Biochemist: The target is deoxycytidylate deaminase from unclassified Caudoviricetes.

Target sequence: MRGQFVVQPSEWDRRFMRLAREAAGWSKDPDEQVGSVVVSPDRRRFSFGYNGLPWGMADDPEVLCNKDLKNALTIHAEQNALYNAPFDLEGWTLYVTKAPCLGCSLGIRQNRIARVVSAPIRPDSRWAAEQRRAVQVLEGLGVGVSWVSMEALDVDA

Starting minibinder sequence: MERRKLTEKERRLAELMLEIMEELLKEVEQEVQEKDSEDSEEFREFVEEMREMLEELAEDLENGEFGDFEYFLSRVQYFFNNLFDWEERILR

Backbone model:
């Protein structure tokens, strides 16, 4: 993506991206662990999520190891972060450890999230084209998108 | 009740949450000092209480003295609930 500049994040963006990364570590998905945090403008409220099967569905190894079934049933990290937030999210910032898909981007817009902070789109991913389209939709609808390297989160530690 | 060590995931999350709470407390303290309201003395006492709590949690985390992660989360919720209440009283 030509407009995908990795920026030096603010300290708060670093902290909440690190929190999203820690949330990703709680995911039981065998293939990809994704985490997300949605944060209020004053940072006093936040909600987080990670990708996983719906509440009430056991973490069945047969489901988790069947990629087509798992992908069909898995709730994305950003969706769980949005679902877990009981408040109006207008103006909030969403942090996510993997660039959002088109479906999640629509949910982000409909909750009136003002800004997304994401790990860069991986150009060799089969999802890259959809993710680029999703970001174009978000930016076209006035949602800011910032790119932060996951590797850079620990440099100043 | 016997204390247990936190798992590595729990410890990393706790360390990060403490960092977040400490930075938020610094920001709120600065904002209140700039306002100089009637409730400033009570708020300064609250800030000192919260700072002491955060220092104790950090020491407990370093020494592996936590009972369990749910206790840590209850202290986190206490912090944010009280911080929000004071901001409504002082900063509004």
């Amino acid at each position: 993506m030509r407009g995908q500049f990795v920026v030096q994040p603010s300290e708060w963006d670093r902290r909440f991206m690190r929190l999203a990364r820690e949330a990703a570590g709680w995911s039981k998905d065998p293939d990809e662990q994704v985490g997300s945090v949605v944060v209020s403008p004053d940072r006093r409220r936040f909600s987080f999520g990670y990708n996983g099967l719906p509440w009430g569905m056991a973490d069945d190894p047969e489901v988790l190891c069947n990629k087509d079934l798992k992908n069909a049933l898995t709730i994305h990290a950003e969706q769980n972060a949005l679902y877990n937030a009981p408040f109006d999210l207008e103006g909030w910032t969403l942090y996510v450890t993997k660039a959002p898909c088109l479906g999640c981007s629509l949910g982000i817009r409909q909750n009136r999230i003002a800004r997304v902070v994401s790990a860069p789109i991986r150009p060799d991913s089969r999802w890259a084209a959809e993710q680029r389209r999703a970001v174009q939709v978000l930016e076209g609808l006035g949602v800011g998108v910032s790119w932060v390297s996951m590797e850079a989160l620990d440099v100043d530690a | 009740m016997e204390r247990r060590k936190l798992t590595e995931k729990e410890r990393r999350l706790a360390e990060l949450m403490l960092e977040i709470m400490e930075e938020l407390l610094k920001e709120v303290e600065q904002e209140v000092q700039e306002k100089d309201s009637e409730d400033s003395e009570e708020f300064r006492e609250f800030v000192e209480e919260m700072r002491e709590m955060l220092e104790e949690l950090a020491e407990d985390l370093e020494n592996g003295e936590f009972g369990d992660f749910e206790y840590f989360l209850s202290r986190v919720q206490y912090f944010f609930n009280n911080l929000f209440d004071w901001e409504e009283r002082i900063l509004r």

Structural biologist: All the structures and binding outcomes here are computed predictions, not measurements.

Biochemist: What does the first trial's edit, E27W, do to the binder?

Structural biologist: Predicted affinity decreases sharply. On binder helix 1, E27 lies against target W12, hydrogen-bonds to it and forms a salt bridge with target R43. With tryptophan, the binder cannot be placed reliably, plausibly because a bulky, uncharged ring cannot replace those polar bonds. The starting design stays.

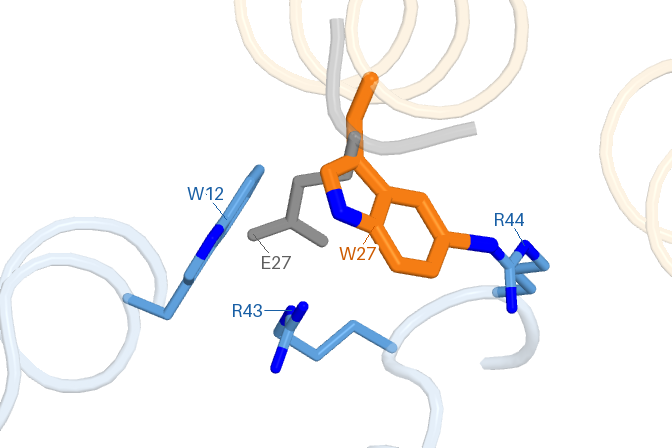
E27W is shown with the old side chain in gray, the new one in orange, and target W12, R43 and R44 in blue. These views use one predicted model apiece and draw its polar contacts as dashes; the description keeps to bonds found in a majority of the models.

Biochemist: What about E10M/F80Y/E87Q?

Structural biologist: That variant is predicted to bind far worse and is dropped. Originally, binder E10 rests against target W26, while on helix 3, F80 meets target F46 and E87 pairs with target R44. No dependable binding arrangement emerges afterward, so the damage cannot be traced to one edit.

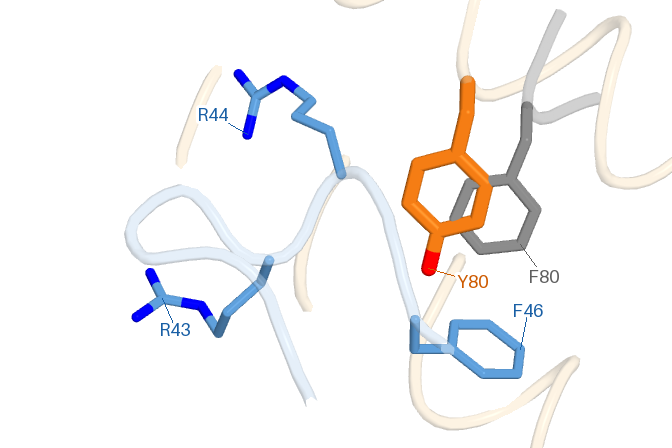
F80Y is shown beside target R43, R44 and F46.

Biochemist: How does L13V/E23A/F84A fare?

Structural biologist: The modelled interface improves, making this the best design so far. Binder L13 only grazes target L19, E22 and W26, whereas valine settles against W26. Alanine at 23 gives up a salt bridge to target R15 but still touches it and W12. Binder F84 has no stable contact, and its replacement brushes target R45. Smaller side chains may let the helices seat better, though no edit is isolated.

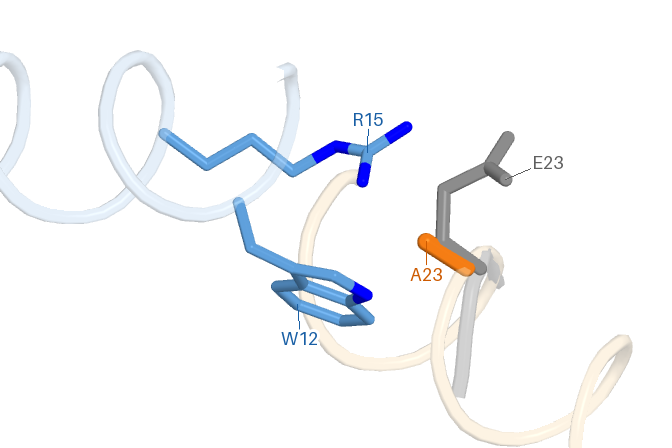
E23A is shown with target W12 and R15.

Biochemist: Building on that, what happens with K9L/L16W/E87D?

Structural biologist: The calculation strongly disfavors it, so it is discarded. Beforehand, binder K9 hydrogen-bonds to the backbone of target G25, L16 nestles among target R18, L19 and E22, and E87 pairs with target R44. The variant has no convincing placement. Tryptophan could crowd the target helix, but the other edits may also cost polar bonds.

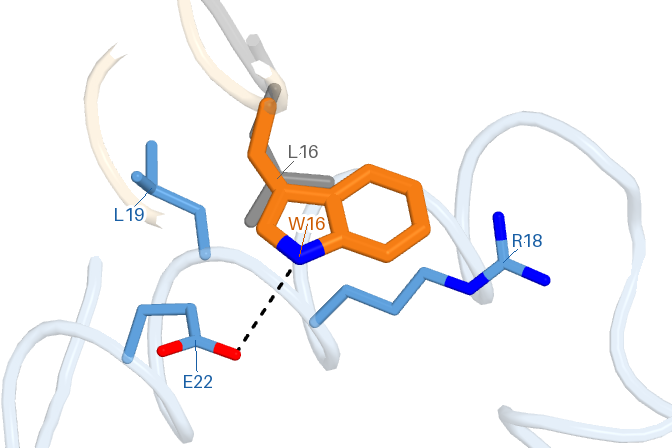
L16W is shown with target R18, L19 and E22.

Biochemist: And F80Q alone?

Structural biologist: Predicted affinity increases greatly, and the edit is carried forward. Phenylalanine contacts target R44 and F46, while glutamine keeps only R44. Elsewhere, binder K9 gains a backbone hydrogen bond to target W26, V13 reaches target F48, and I20 reaches target F46. Binder E19 loses its bridge to target R15, and E27 lets go of target W12. Removing the ring may let helix 1 settle onto the target's aromatic strand residues.

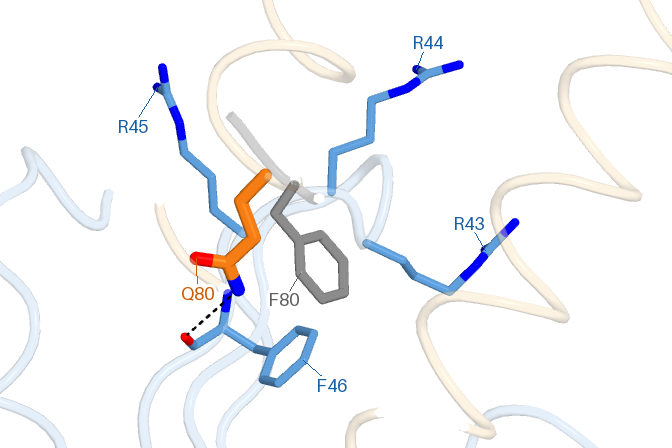
F80Q is shown near target R43, R44, R45 and F46.

Biochemist: What does E87T do?

Structural biologist: It is predicted to be neutral and is not kept. By now, binder E87 has no persistent target contact, and threonine only skims target R44, so there seems little to lose or gain.

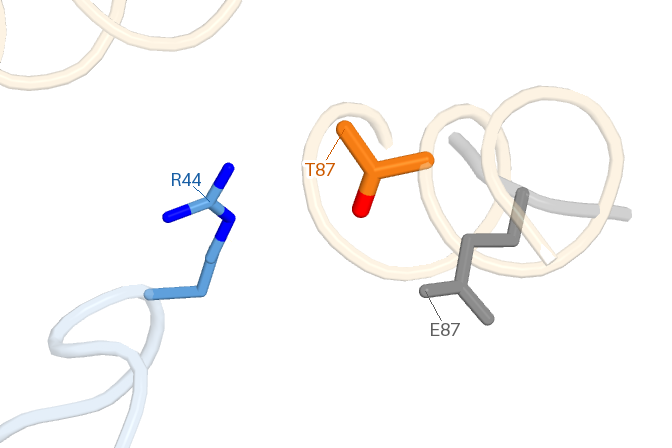
E87T is shown with target R44.

Biochemist: How about L16Q/E19D/E27N, all on helix 1?

Structural biologist: The modelled interface deteriorates, and the best design so far stands. Glutamine keeps leucine's neighbors, aspartate bridges to target R15 as well as R18, and binder L83 gains a backbone hydrogen bond to target R44. However, asparagine at 27 loses the bridge to target R43 and only grazes W12. That loss, or a polar group in leucine's place, may outweigh the gains.

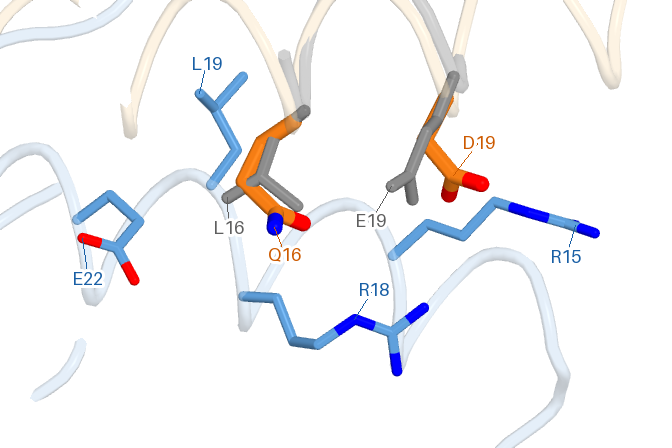
L16Q and E19D are shown with target R15, R18, L19 and E22.

Biochemist: What comes of V76S?

Structural biologist: This edit is predicted to be beneficial and is retained. Neither side chain at this helix 3 position holds a target contact, so the effect is presumably indirect. Binder M21 and Q80 now touch target F46, and binder E31 pairs with target R44. Meanwhile, binder M17 leaves target F48, and binder A23 leaves target R15.

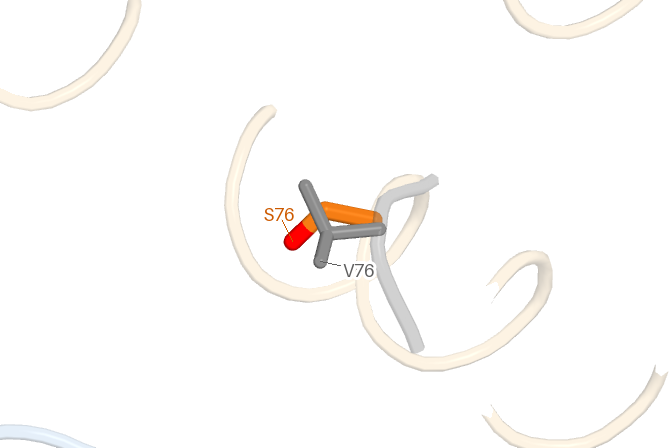
V76S is shown with no target residue close enough to draw.

Biochemist: And E31Q/D39R/Q80K?

Structural biologist: The variant is predicted to bind worse and is set aside. Glutamine at 31 loses the salt bridge to target R44, while loop position 39 makes no lasting contact either way. Lysine at 80 touches target R44 and F46 but lacks glutamine's hydrogen bond to the F46 backbone. The lost bonds and added positive charge near the target's arginines could both contribute.

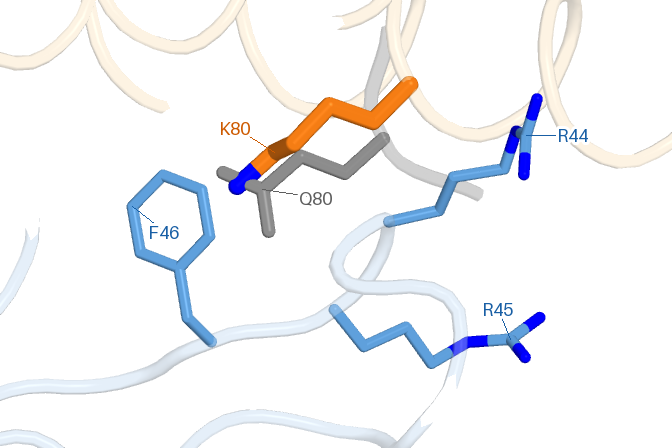
Q80K is shown beside target R44, R45 and F46.

Biochemist: What is the result for R12K/I20V/E27K?

Structural biologist: Predicted affinity decreases steeply, and nothing is kept. Before the edits, binder R12 pairs with target E22, I20 sits among target R15, F16, L19 and F46, and E27 bonds to target W12 and R43. No trustworthy complex is found afterward. Reversing the charge beside R43 is a reasonable suspect, though this trial cannot single it out.

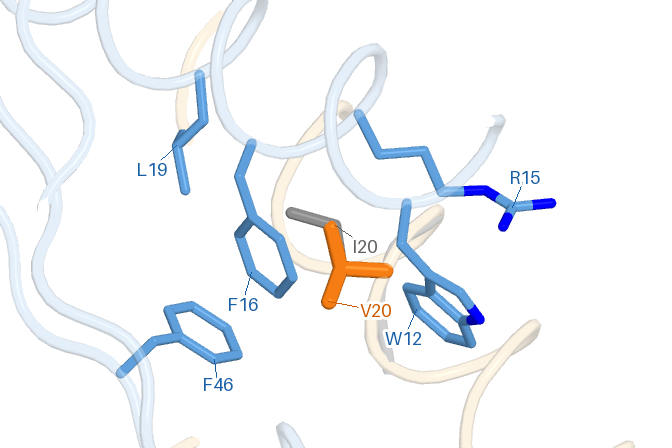
I20V is shown with target W12, R15, F16, L19 and F46.

Biochemist: What about N81D?

Structural biologist: Predicted affinity is essentially unchanged, so asparagine stays. On helix 3, its hydrogen bond to target R45 becomes a salt bridge with aspartate. The cost of stripping water from a charged group may offset the added attraction.

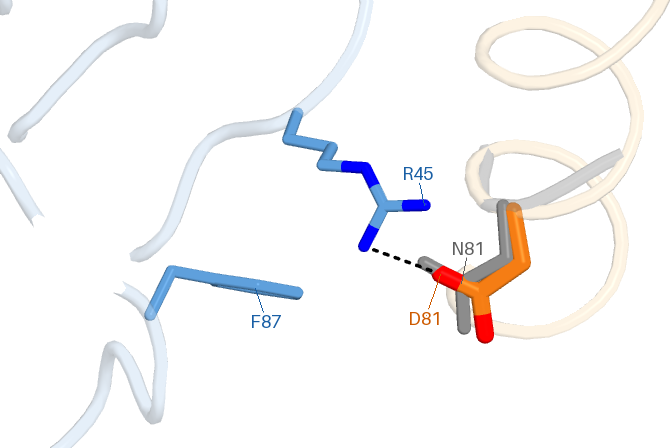
N81D is shown with target R45 and F87.

Biochemist: How does R12E/L16F/A84P turn out?

Structural biologist: It is predicted to be highly deleterious and is rejected. The original residues meet target E22, the R18/L19/E22 patch and R45, respectively, but the variant's position is too uncertain to assign contacts. Glutamate could repel E22, phenylalanine could be too bulky, and proline could distort binder helix 3.

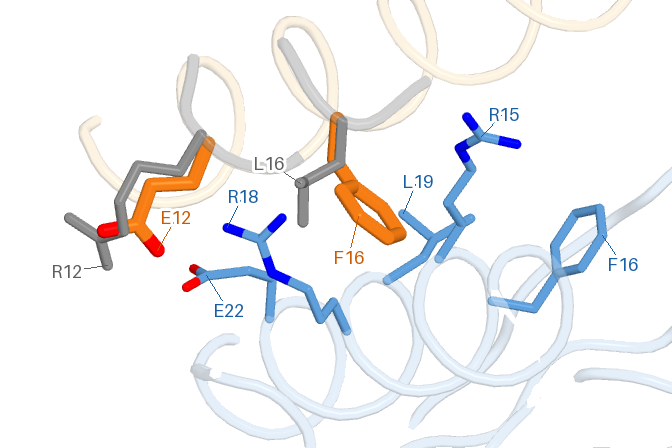
L16F and R12E are shown on the earlier design's pose, with target R15, F16, R18, L19 and E22.

Biochemist: And I20H/F69N/Q80Y?

Structural biologist: This combination is predicted to bind far worse and is also dropped. It replaces binder I20 in its largely nonpolar site, F69 against target W26 and F48, and Q80 at the target F46 backbone. No reliable bound structure results. Burying a polar histidine or restoring a ring at 80 might be responsible.

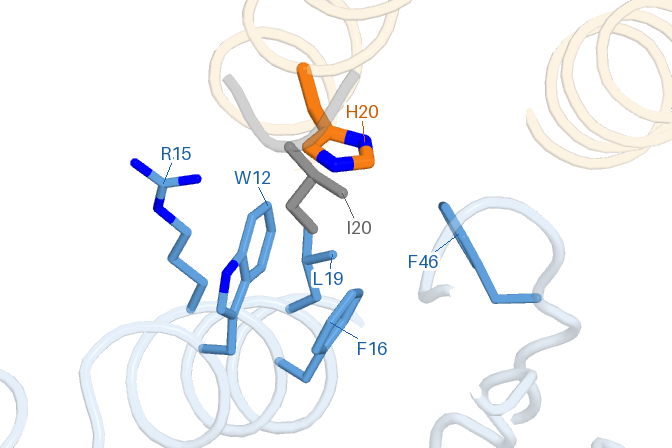
I20H is shown among target W12, R15, F16, L19 and F46.

Biochemist: What happens with L16M/M17K/N81Q?

Structural biologist: The modelled interface deteriorates severely, so the edits are left behind. Methionine at 16 keeps leucine's partners. Binder M17 touches target L19 and F46, but lysine keeps only F46, and glutamine at 81 loses the hydrogen bond to target R45. Binder E19 also loses its bridge to target R18, and Q80 shifts its hydrogen bond from the backbone of target F46 to that of R44. A charge in the hydrophobic center is a plausible cause.

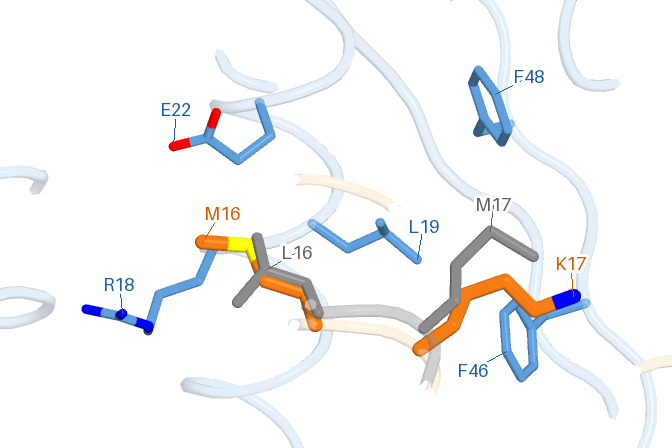
L16M and M17K are shown with target R18, L19, E22, F46 and F48.

Biochemist: What does E87T do now that the binder carries S76?

Structural biologist: Again, the calculation shows no real preference, and glutamate stays. It has no stable target partner, while threonine brushes target R44. Binder M17 regains contact with target F48, without evident benefit.

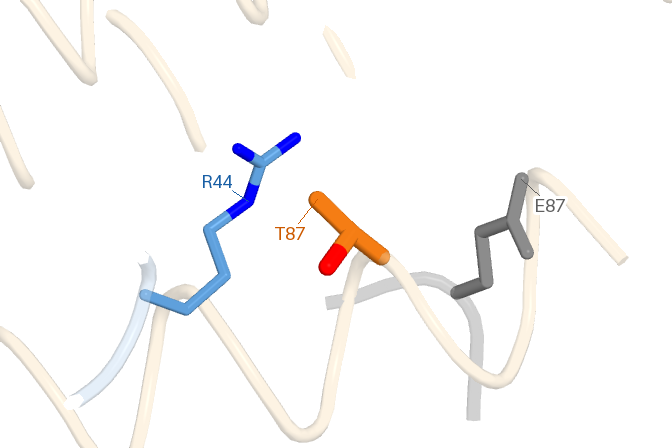
E87T is shown next to target R44.

Biochemist: How about V13I/I20V/V28T?

Structural biologist: Predicted affinity decreases, and the set is not adopted. Isoleucine at 13 adds target L19 and A23 to its contacts, and threonine hydrogen-bonds to target R44, which binder V28 only grazes. But valine at 20 loses target R15 and L19, binder K9 loses its backbone bond to target W26, and M21 leaves target F46. Poorer filling at 20 may outweigh the additions.

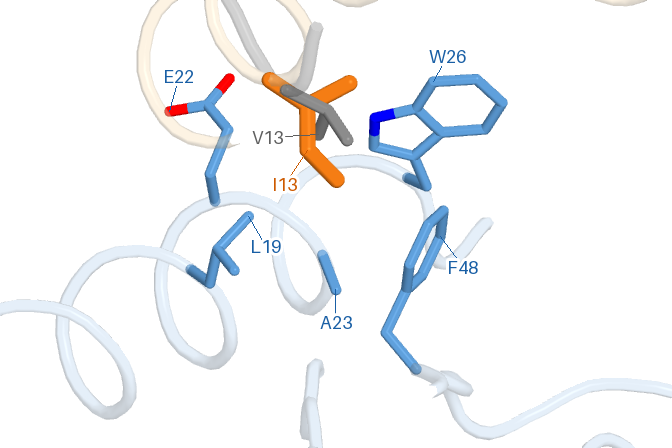
V13I is shown with target L19, E22, A23, W26 and F48.

Biochemist: And F69R?

Structural biologist: The edit is predicted to be neutral, so phenylalanine remains. Arginine keeps the contact with target W26 but loses F48. Binder M17 and L73 pick up that ring, which may compensate.

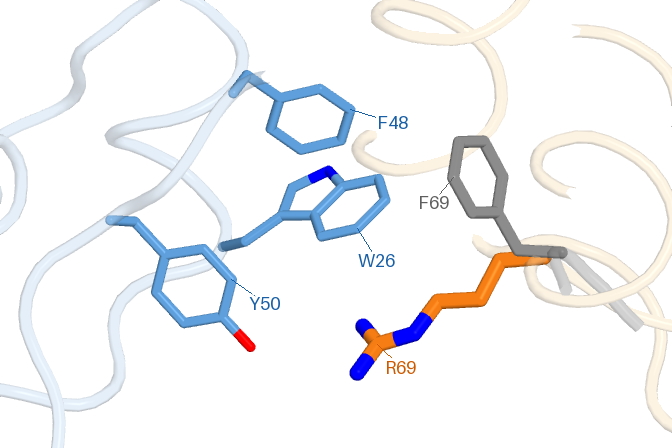
F69R is shown beside target W26, F48 and Y50.

Biochemist: What does L24M/N81D/L83A give?

Structural biologist: It is favored by the calculation and becomes the best design so far. Binder L24 touches target W12, R43 and R44, whereas methionine lies against R44 and F46. Aspartate at 81 bridges to target R45, and alanine at 83 largely withdraws from target R44. Binder A23 regains target R15, while M21 leaves target F46. Since N81D alone is neutral in the predictions, the gain probably needs at least one of the other edits.

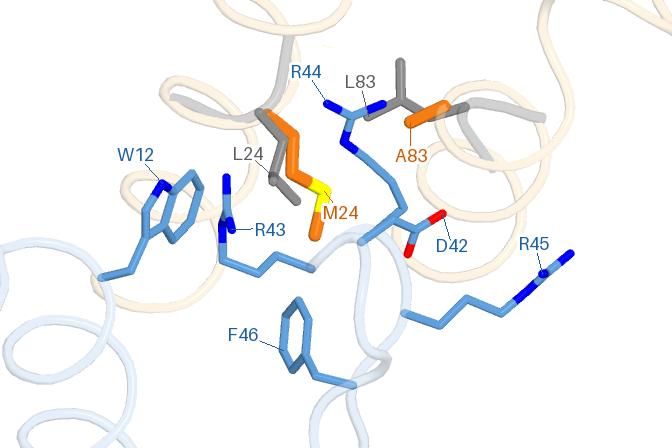
L24M and L83A are shown with target W12, D42, R43, R44, R45 and F46.

Biochemist: Which design is best overall?

Structural biologist: That one, carrying L13V/E23A/L24M/V76S/F80Q/N81D/L83A/F84A. It is predicted to bind far better than the start, with a confidently modelled interface.

Final sequence: MERRKLTEKERRVAELMLEIMEAMLKEVEQEVQEKDSEDSEEFREFVEEMREMLEELAEDLENGEFGDFEYFLSRSQYFQDNAADWEERILR

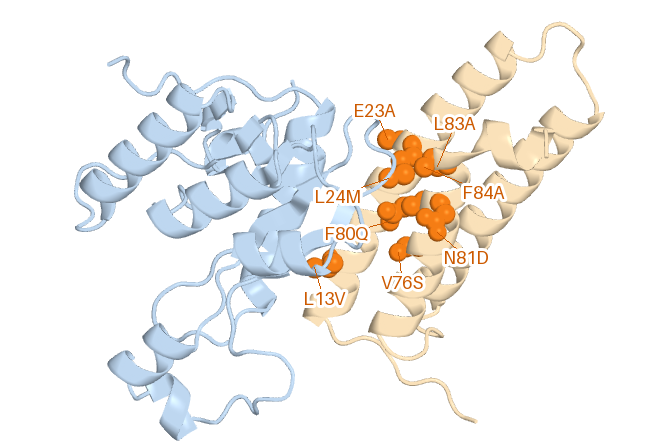
The whole final complex is shown with the target in pale blue, the binder in pale orange, and side chains that differ from the start as orange spheres.

Biochemist: So what does this target want from a binder?

Structural biologist: The predictions favor a stripe of aliphatic side chains on helix 1, with V13, L16, M17, I20 and M24 covering target F16, L19, W26, F46 and F48. Complementary charges border it: binder R12 pairs with target E22, E19 with target R18, E27 with target R43 and R44, and E31 with target R44. Binder K9 hydrogen-bonds to the target backbone at G25.

On helix 3, the clearest preferences are glutamine over phenylalanine at 80 and serine over valine at 76. Binder D81 and D85 meet target R45, while position 69 tolerates arginine and 87 tolerates threonine.

The calculations argue most directly against tryptophan in place of binder E27. From combined edits, they also caution against rings at 16, a smaller or polar residue at 20, positive charge at 17, 27 or 80, negative charge at 12, and proline within helix 3.